The starting design was a 92-residue minibinder modelled against a peptidase inhibitor of family I36 from Amycolatopsis xylanica.

Target sequence: MAGMAGTSNATEAQSAWSCDGDACIRVVPDGGATTFDMHGCNHKVCVNVTGNSSSYKTSGYYSGSNRFYGHVNVWGPGGMWVEGKDSAYPGVAGVGRGSGQTCAEGWEWTGSGYVSVGLPCQNL

Starting binder sequence: NNENGILLKQTVFADGDILISVRRFLMKDGRILYKIFVSVESRGIEMKAKSYTLERAKELTIMLNRKAFKDDPKLLKELIRHTEKLAKEALQ

Predicted starting complex, target first:
């Protein structure tokens, strides 16, 4: 009997699209199964990851309490890369697929350039 | 079927909870297909709508928003507002 190191398959295998022609909707698990439900912070930036390897969402945001101006970028497997806009409370998300590392990085504007204020990552 | 297509425009709001994206796909027969994707993480809901015109894909997306979030008028209003803005910006 070959190894049965597969993930728990119940909730992820049951998520299916309900379609009426060209318009589809589905309910995805919000955590508690083998789906991603990850959160981590590094300095003043936090990252959340939800979904699964077929469709994951990485969200990144500035989590500091100090006055801020800058942006957050996110990236991950499958060529996912989304650049956020500069704001006082930046946040950004991207959707991708595959396995590997997904990260957010925050960049604070100093008046003459950007400095990194955090780079949290999660492994998918 | 090109799984990812070309991303025309994307918006993220509500502290990263909500994502809306508009993608364009070139079909084998040369027609352009538009797809709008919506994810509302806090509700565990995803939506997709496609059409050969962006206006129709937007209309289908709004129909889905109304069906899925009729119990939350404030969220529904914000989703519709952002969907309409994004669809307009994706063609500009």
């Amino acid at each position: 009997m070959a190894g049965m190191a597969g993930t728990s398959n119940a909730t992820e295998a049951q998520s299916a699209w309900s379609c009426d022609g060209d318009a589809c909707i589905r309910v995805v698990p919000d955590g508690g199964a083998t789906t991603f439900d990850m959160h981590g912070c590094n300095h003043k930036v936090c990252v959340n990851v939800t979904g699964n390897s077929s469709s994951y969402k990485t969200s990144g945001y500035y989590s500091g309490s100090n006055r801020f101006y800058g942006h957050v970028n996110v990236w991950g497997p499958g060529g996912m890369w989304v650049e956020g806009k500069d704001s006082a409370y930046p946040g950004v998300a991207g959707v991708g697929r595959g396995s590997g590392q997904t990260c957010a990085e925050g960049w604070e504007w100093t008046g003459s350039g950007y400095v990194s204020v955090g780079l949290p990552c999660q492994n998918l | 079927n090109n799984e990812n297509g070309i991303l025309l425009k994307q918006t993220v709001f509500a502290d990263g909870d909500i994502l809306i994206s508009v993608r364009r796909f070139l079909m084998k027969d040369g027609r352009i297909l538009y797809k709008i994707f919506v994810s509302v993480e806090s509700r565990g809901i995803e939506m997709k709508a496609k059409s050969y015109t962006l206006e129709r894909a937007k209309e289908l997306t709004i129909m889905l928003n109304r069906k899925a979030f009729k119990d939350d008028p404030k969220l529904l209003k914000e989703l519709i507002r952002h969907t309409e803005k994004l669809a307009k910006e994706a063609l500009q």

All structures and outcomes here were computed, so they are plausible predictions that no measurement has confirmed.

The binder laid its fourth strand alongside a target strand, with Gly44, Glu46, Lys48 and Lys50 making backbone hydrogen bonds to the target's Val28, Arg26, Cys24 and Asp22, respectively. The binder's Ile45 and Met47 rested on target Ile25, while Leu60 and Leu64 of its first helix covered the area around target Ala23. Farther off, binder Gln10, Leu19 and Glu41 reached the target's Ala93, Val95 and Thr50.

The first variant carried Glu46→Pro in the binder's fourth strand. Besides its backbone bond, the glutamate had formed a salt bridge with target Arg26 and lain against target Trp17 and Val28. Introduced into this binder, the change was a predicted setback for binding, and the variant could not be placed reliably on the target. Proline lacks both the charge and the amide hydrogen used in strand pairing, which probably explains the result.

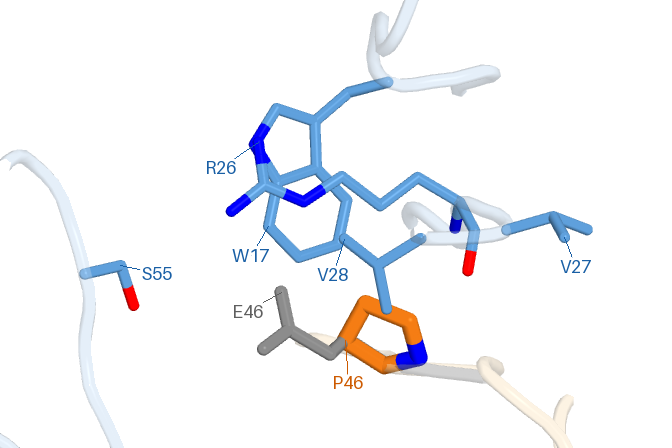
Binder Glu46→Pro overlaid on the earlier pose, with the old side chain gray, the new one orange, and target residues including Trp17, Arg26 and Val28 blue. Here and below, any dashes link polar atoms that lie close in one sampled model; the text counts only contacts that most of the models share.

Ser51→Ala changed a residue farther along that strand, one with no persistent target contact. Judged against the starting design, it conferred improved predicted binding, and this variant became the working design. The alanine made no lasting contact either, so local interactions did not explain the gain, but the binder now sat differently. Its fourth strand stayed paired, while Leu19, Ser21 and Arg23 of its second strand gathered around target Asp37. Binder Ser39 and Glu46 met target Thr34, and the binder's N-terminal loop reached target Asn48, Ser59 and Tyr61.

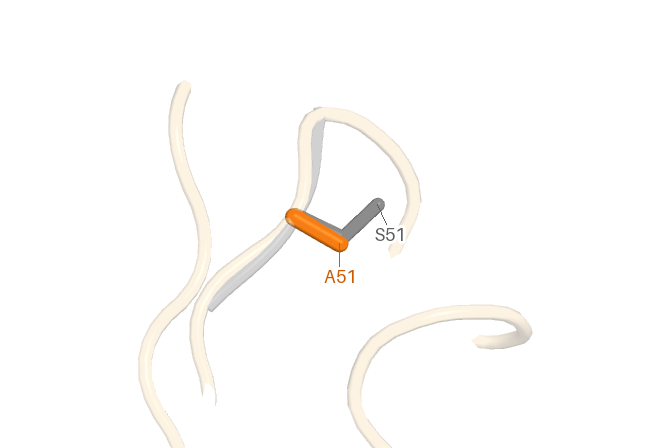
Binder Ser51→Ala, with the old binder overlaid on the new pose and no target residue near enough to draw.

Lys48→Leu replaced a fourth-strand residue that lay against target Trp17 and Cys24 and paired with the latter's backbone. The change was a large loss for predicted binding, left no dependable pose, and was dropped. Leucine can make the same backbone bonds, so the side chain was the likely cause. Lysine's long, flexible chain may fit along a tryptophan ring in a way that branched leucine cannot.

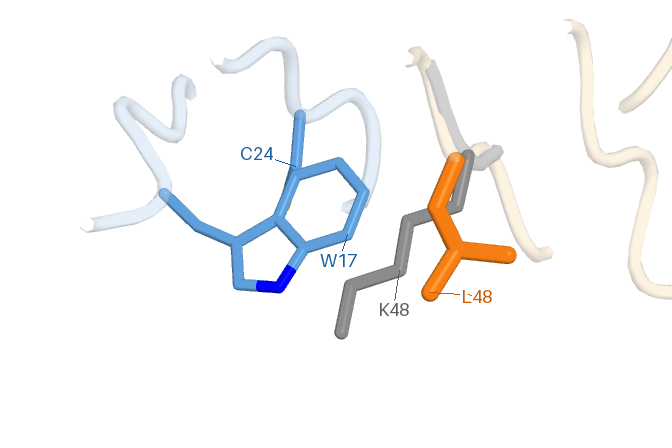
Binder Lys48→Leu overlaid on the earlier pose, beside target Trp17 and Cys24.

The next variant combined Ser21→Lys in the second strand with Lys67→Glu in the first helix. The serine had hydrogen-bonded to target Asp37, whereas Lys67 had no regular partner on the target. Modelled engagement faded sharply, and no clear arrangement emerged. Although lysine complements aspartate in charge, it may have been too long for the serine's space. The helix change could also have contributed, and neither was kept.

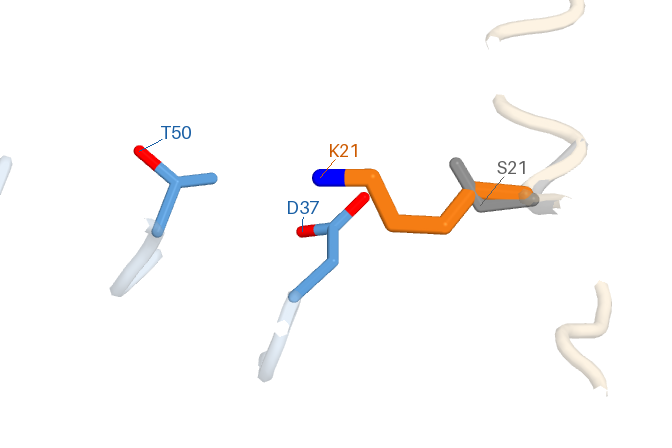
Binder Ser21→Lys overlaid on the earlier pose, near target Asp37 and Thr50.

Glu3→Gly came together with Glu46→Met. In the binder's N-terminal loop, Glu3 had touched target Ser59 and bonded through its backbone to target Asn48. Glu46 had held its contacts with target Trp17, Arg26 and Val28, along with hydrogen bonds to target Thr34. The prediction for this pair was strongly unfavorable, with no trustworthy pose. Methionine cannot supply a salt bridge, and glycine may have loosened the loop, but their effects could not be separated.

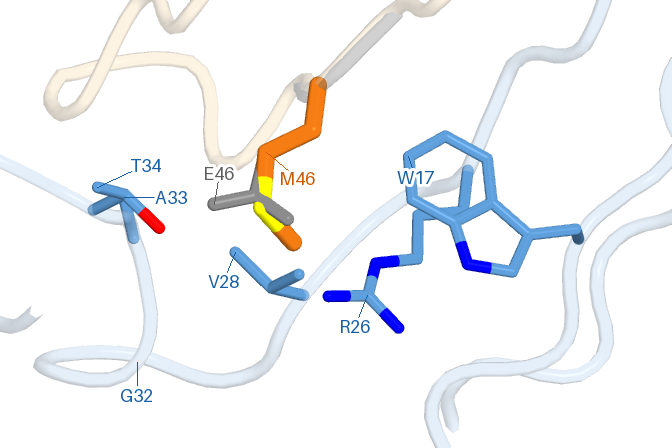
Binder Glu46→Met overlaid on the earlier pose, among target residues including Trp17, Arg26 and Thr34.

Ile45→Met and Glu46→Ala altered neighbors in the fourth strand, where the isoleucine had rested on target Ile25 and the glutamate had linked target Arg26 and Thr34. Introduced together, they were a severe setback for computed binding, and the binder's position became uncertain. Alanine removed the glutamate's polar group and much of its packing surface, a plausible cause, though the more flexible methionine may have shared the blame.

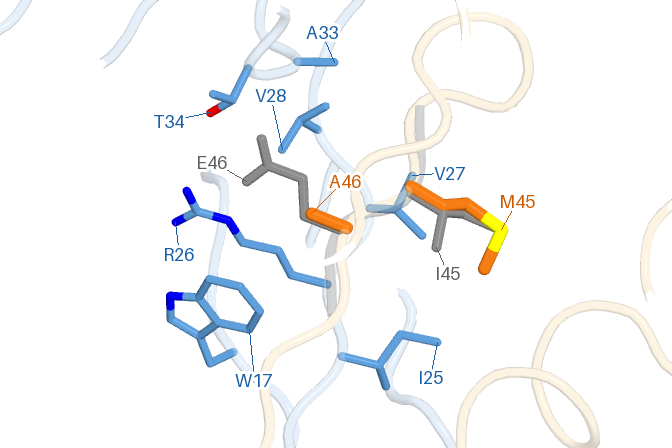
Binder Ile45→Met and Glu46→Ala overlaid on the earlier pose, near target residues including Ile25, Arg26 and Thr34.

Another variant paired Gly5→Ala with Glu46→Asp. The loop glycine's backbone had bonded to target Asn48 and Tyr61, while the glutamate had reached target Arg26 and Thr34. Judged against the working design, the pair conferred greatly diminished predicted binding and gave no reliable placement. Aspartate kept the charge but may have lacked the reach, or alanine may have disturbed a loop shape that suited glycine. The working design still carried only Ser51→Ala.

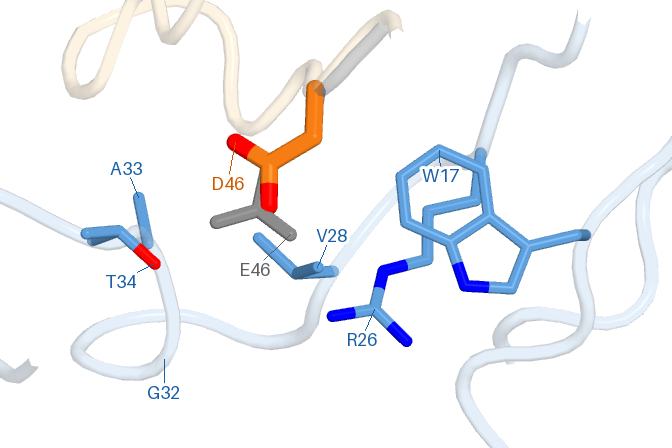
Binder Glu46→Asp overlaid on the earlier pose, with target residues including Arg26, Val28 and Thr34.

Ser21→Glu, made alone, replaced the second-strand hydroxyl that bonded to target Asp37. It was a large loss for modelled binding. The glutamate found no stable partner, the binder shifted, and its N-terminal loop lost contacts with target Asn48, Ser59 and Tyr61. Repulsion from Asp37 was a likely factor. Since the variant with lysine here had also fared badly, small size may have mattered as well.

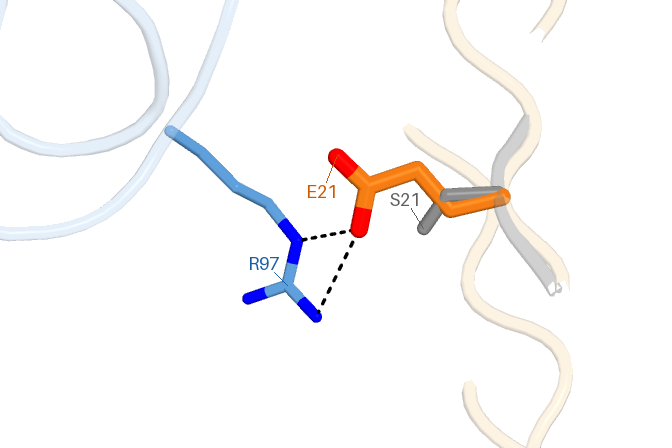
Binder Ser21→Glu near target Arg97, with the old binder overlaid on the new pose.

Ser39→Gln lengthened a third-strand residue that had nestled against target Thr34 and hydrogen-bonded to its backbone. Predicted engagement fell steeply, leaving the pose unresolved. A serine bonded to a backbone implies a close approach, and glutamine probably needed more room than this spot offered.

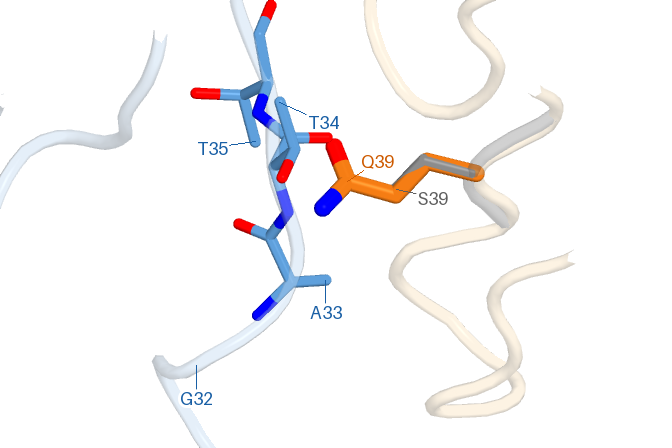
Binder Ser39→Gln overlaid on the earlier pose, beside target Gly32, Ala33, Thr34 and Thr35.

Asn4→Gln extended a side chain in the N-terminal loop that had leaned on target Tyr61. The computed effect on binding was unfavorable. Glutamine kept that contact and also reached target Asn48 and Ser59, but binder Glu3 lost its own contact with Ser59. The longer residue may have displaced its neighbor, showing how a side chain can touch more of the target without helping the design.

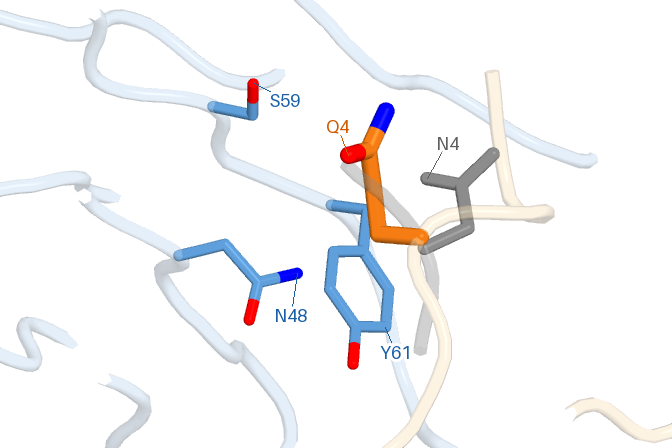
Binder Asn4→Gln beside target Asn48, Ser59 and Tyr61.

Arg23→Glu reversed a charge in the second strand, where arginine had formed a salt bridge with target Asp37 and a hydrogen bond with target Asn48. In this binder, the change was a major predicted setback. The glutamate held no lasting contact, the pose moved, and the N-terminal loop lost contacts with target Asn48, Ser59 and Tyr61. The resemblance to Ser21→Glu suggested that an acid was poorly tolerated opposite target Asp37.

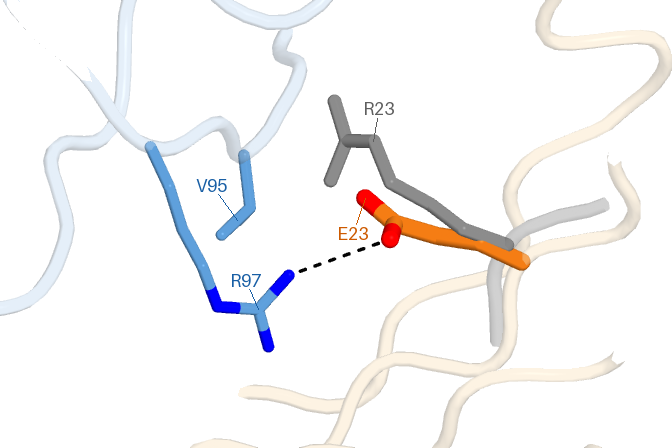
Binder Arg23→Glu near target Val95 and Arg97, with the old binder overlaid on the new pose.

Leu19→Ser, on the same strand, replaced a side chain that had lain against target Phe36 and Asp37. Compared with the working design, it conferred much weaker predicted binding, without a convincing pose. Small, polar serine presumably could not replace the nonpolar surface that leucine buried there.

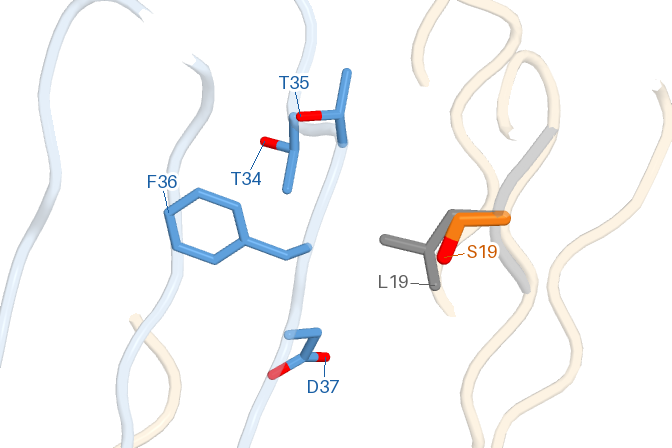
Binder Leu19→Ser overlaid on the earlier pose, next to target Thr34, Thr35, Phe36 and Asp37.

Glu3→Arg reversed the charge of the loop residue that met target Asn48 and Ser59. It was a loss for computed binding. Arginine settled on no target residue, and the binder shifted, giving up the contacts of Asn4 and Gly5 with target Tyr61 and the packing of Ser39 against target Thr34. A long, positive side chain may have been ill suited to a patch that included target Lys57. Ser51→Ala remained the only change carried forward.

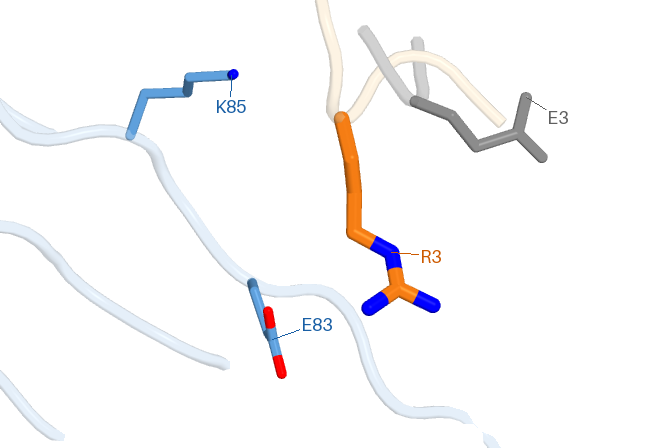
Binder Glu3→Arg near target Glu83 and Lys85, with the old binder overlaid on the new pose.

Glu41→Ala trimmed a residue in the loop before the fourth strand, where glutamate had rested against target Ala33 and Thr35. Modelled engagement intensified, and the change joined the working design. Alanine only grazed those residues, but binder Leu19 gained contact with target Thr35, and Arg23 bonded to the backbone of target Met38. The bond from binder Gly5 to target Tyr61 disappeared, as did the salt bridge from binder Lys50 to target Asp22. Removing a bulky acid with no charged partner may have let the neighboring strands settle better.

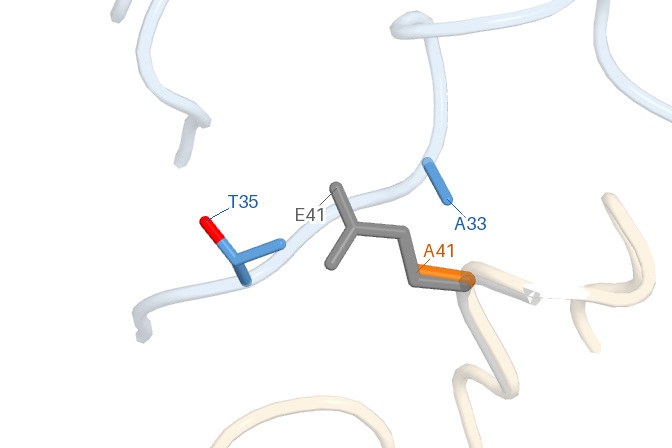
Binder Glu41→Ala beside target Ala33 and Thr35.

Glu3→Asp shortened the loop acid that touched target Ser59 and bonded through its backbone to target Asn48. The prediction was essentially no effect on binding, and the change was not kept. Aspartate preserved those contacts and added a hydrogen bond to target Ser59 and a salt bridge with target Lys57. Binder Lys50 regained its salt bridge, while binder Asn2 lost a backbone bond to target Asn48. New polar contacts must compete with water, which may be why they brought no net benefit.

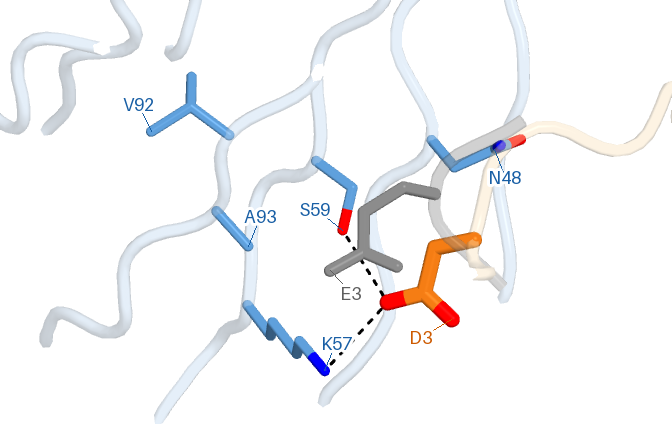
Binder Glu3→Asp among target residues including Asn48, Lys57 and Ser59.

Ile45→Leu was combined with Ala90→Ile. The fourth-strand isoleucine had touched target Ile25, while the alanine, in the second helix, had no consistent target contact. Introduced into the working design, the pair was a predicted improvement for binding, and both were kept. Leu45 reached target Val27 as well as Ile25, and Ile90 still had no lasting contact. Binder Lys50 recovered its salt bridge with target Asp22, while Arg23 lost its bond to target Met38. Broader nonpolar packing by leucine was a plausible reason, but neither change was tested alone.

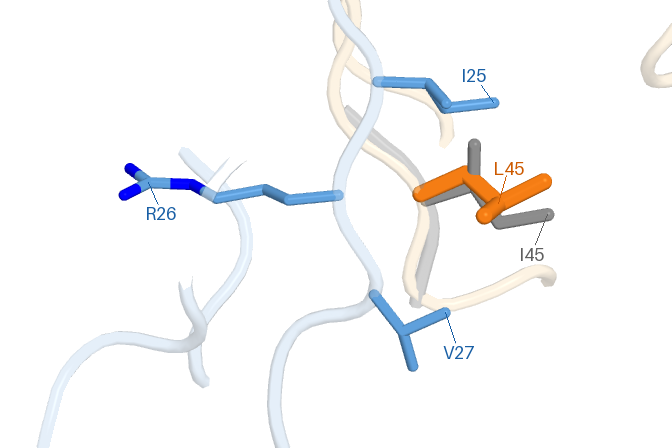
Binder Ile45→Leu beside target Ile25, Arg26 and Val27.

The best design overall thus carried Glu41→Ala, Ile45→Leu, Ser51→Ala and Ala90→Ile. Its predicted binding was far better than the starting design's, and its interface was modelled with confidence.

Final binder sequence: NNENGILLKQTVFADGDILISVRRFLMKDGRILYKIFVSVASRGLEMKAKAYTLERAKELTIMLNRKAFKDDPKLLKELIRHTEKLAKEILQ

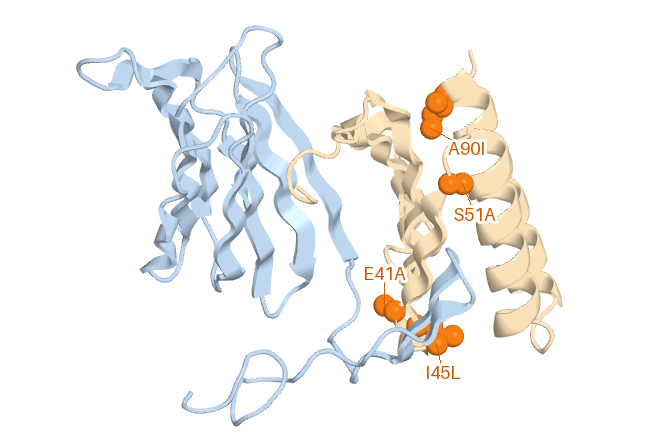
The whole final complex, with the target pale blue, the binder pale orange and the side chains that differ from the start shown as orange spheres.

Against this target, the predictions favored a binder strand paired with the stretch from target Asp22 to Val28. That strand offered nonpolar residues at positions 45 and 47 to target Ile25, a glutamate at 46 to target Arg26 and Thr34, and a lysine at 48 to target Trp17. Every variant that replaced Glu46 fared worse, although only proline was tried alone. Around target Asp37, the preferred binder residues were a nonpolar Leu19, a small hydrogen-bonding Ser21 and a positive Arg23, with a compact Ser39 against target Thr34.

The predictions also favored alanine at binder positions 41 and 51, either acid at 3, and asparagine over glutamine at 4. They argued against proline in the pairing strand, leucine at 48, acids facing target Asp37, long side chains at 21 or 39, a small polar residue at 19, and arginine at 3.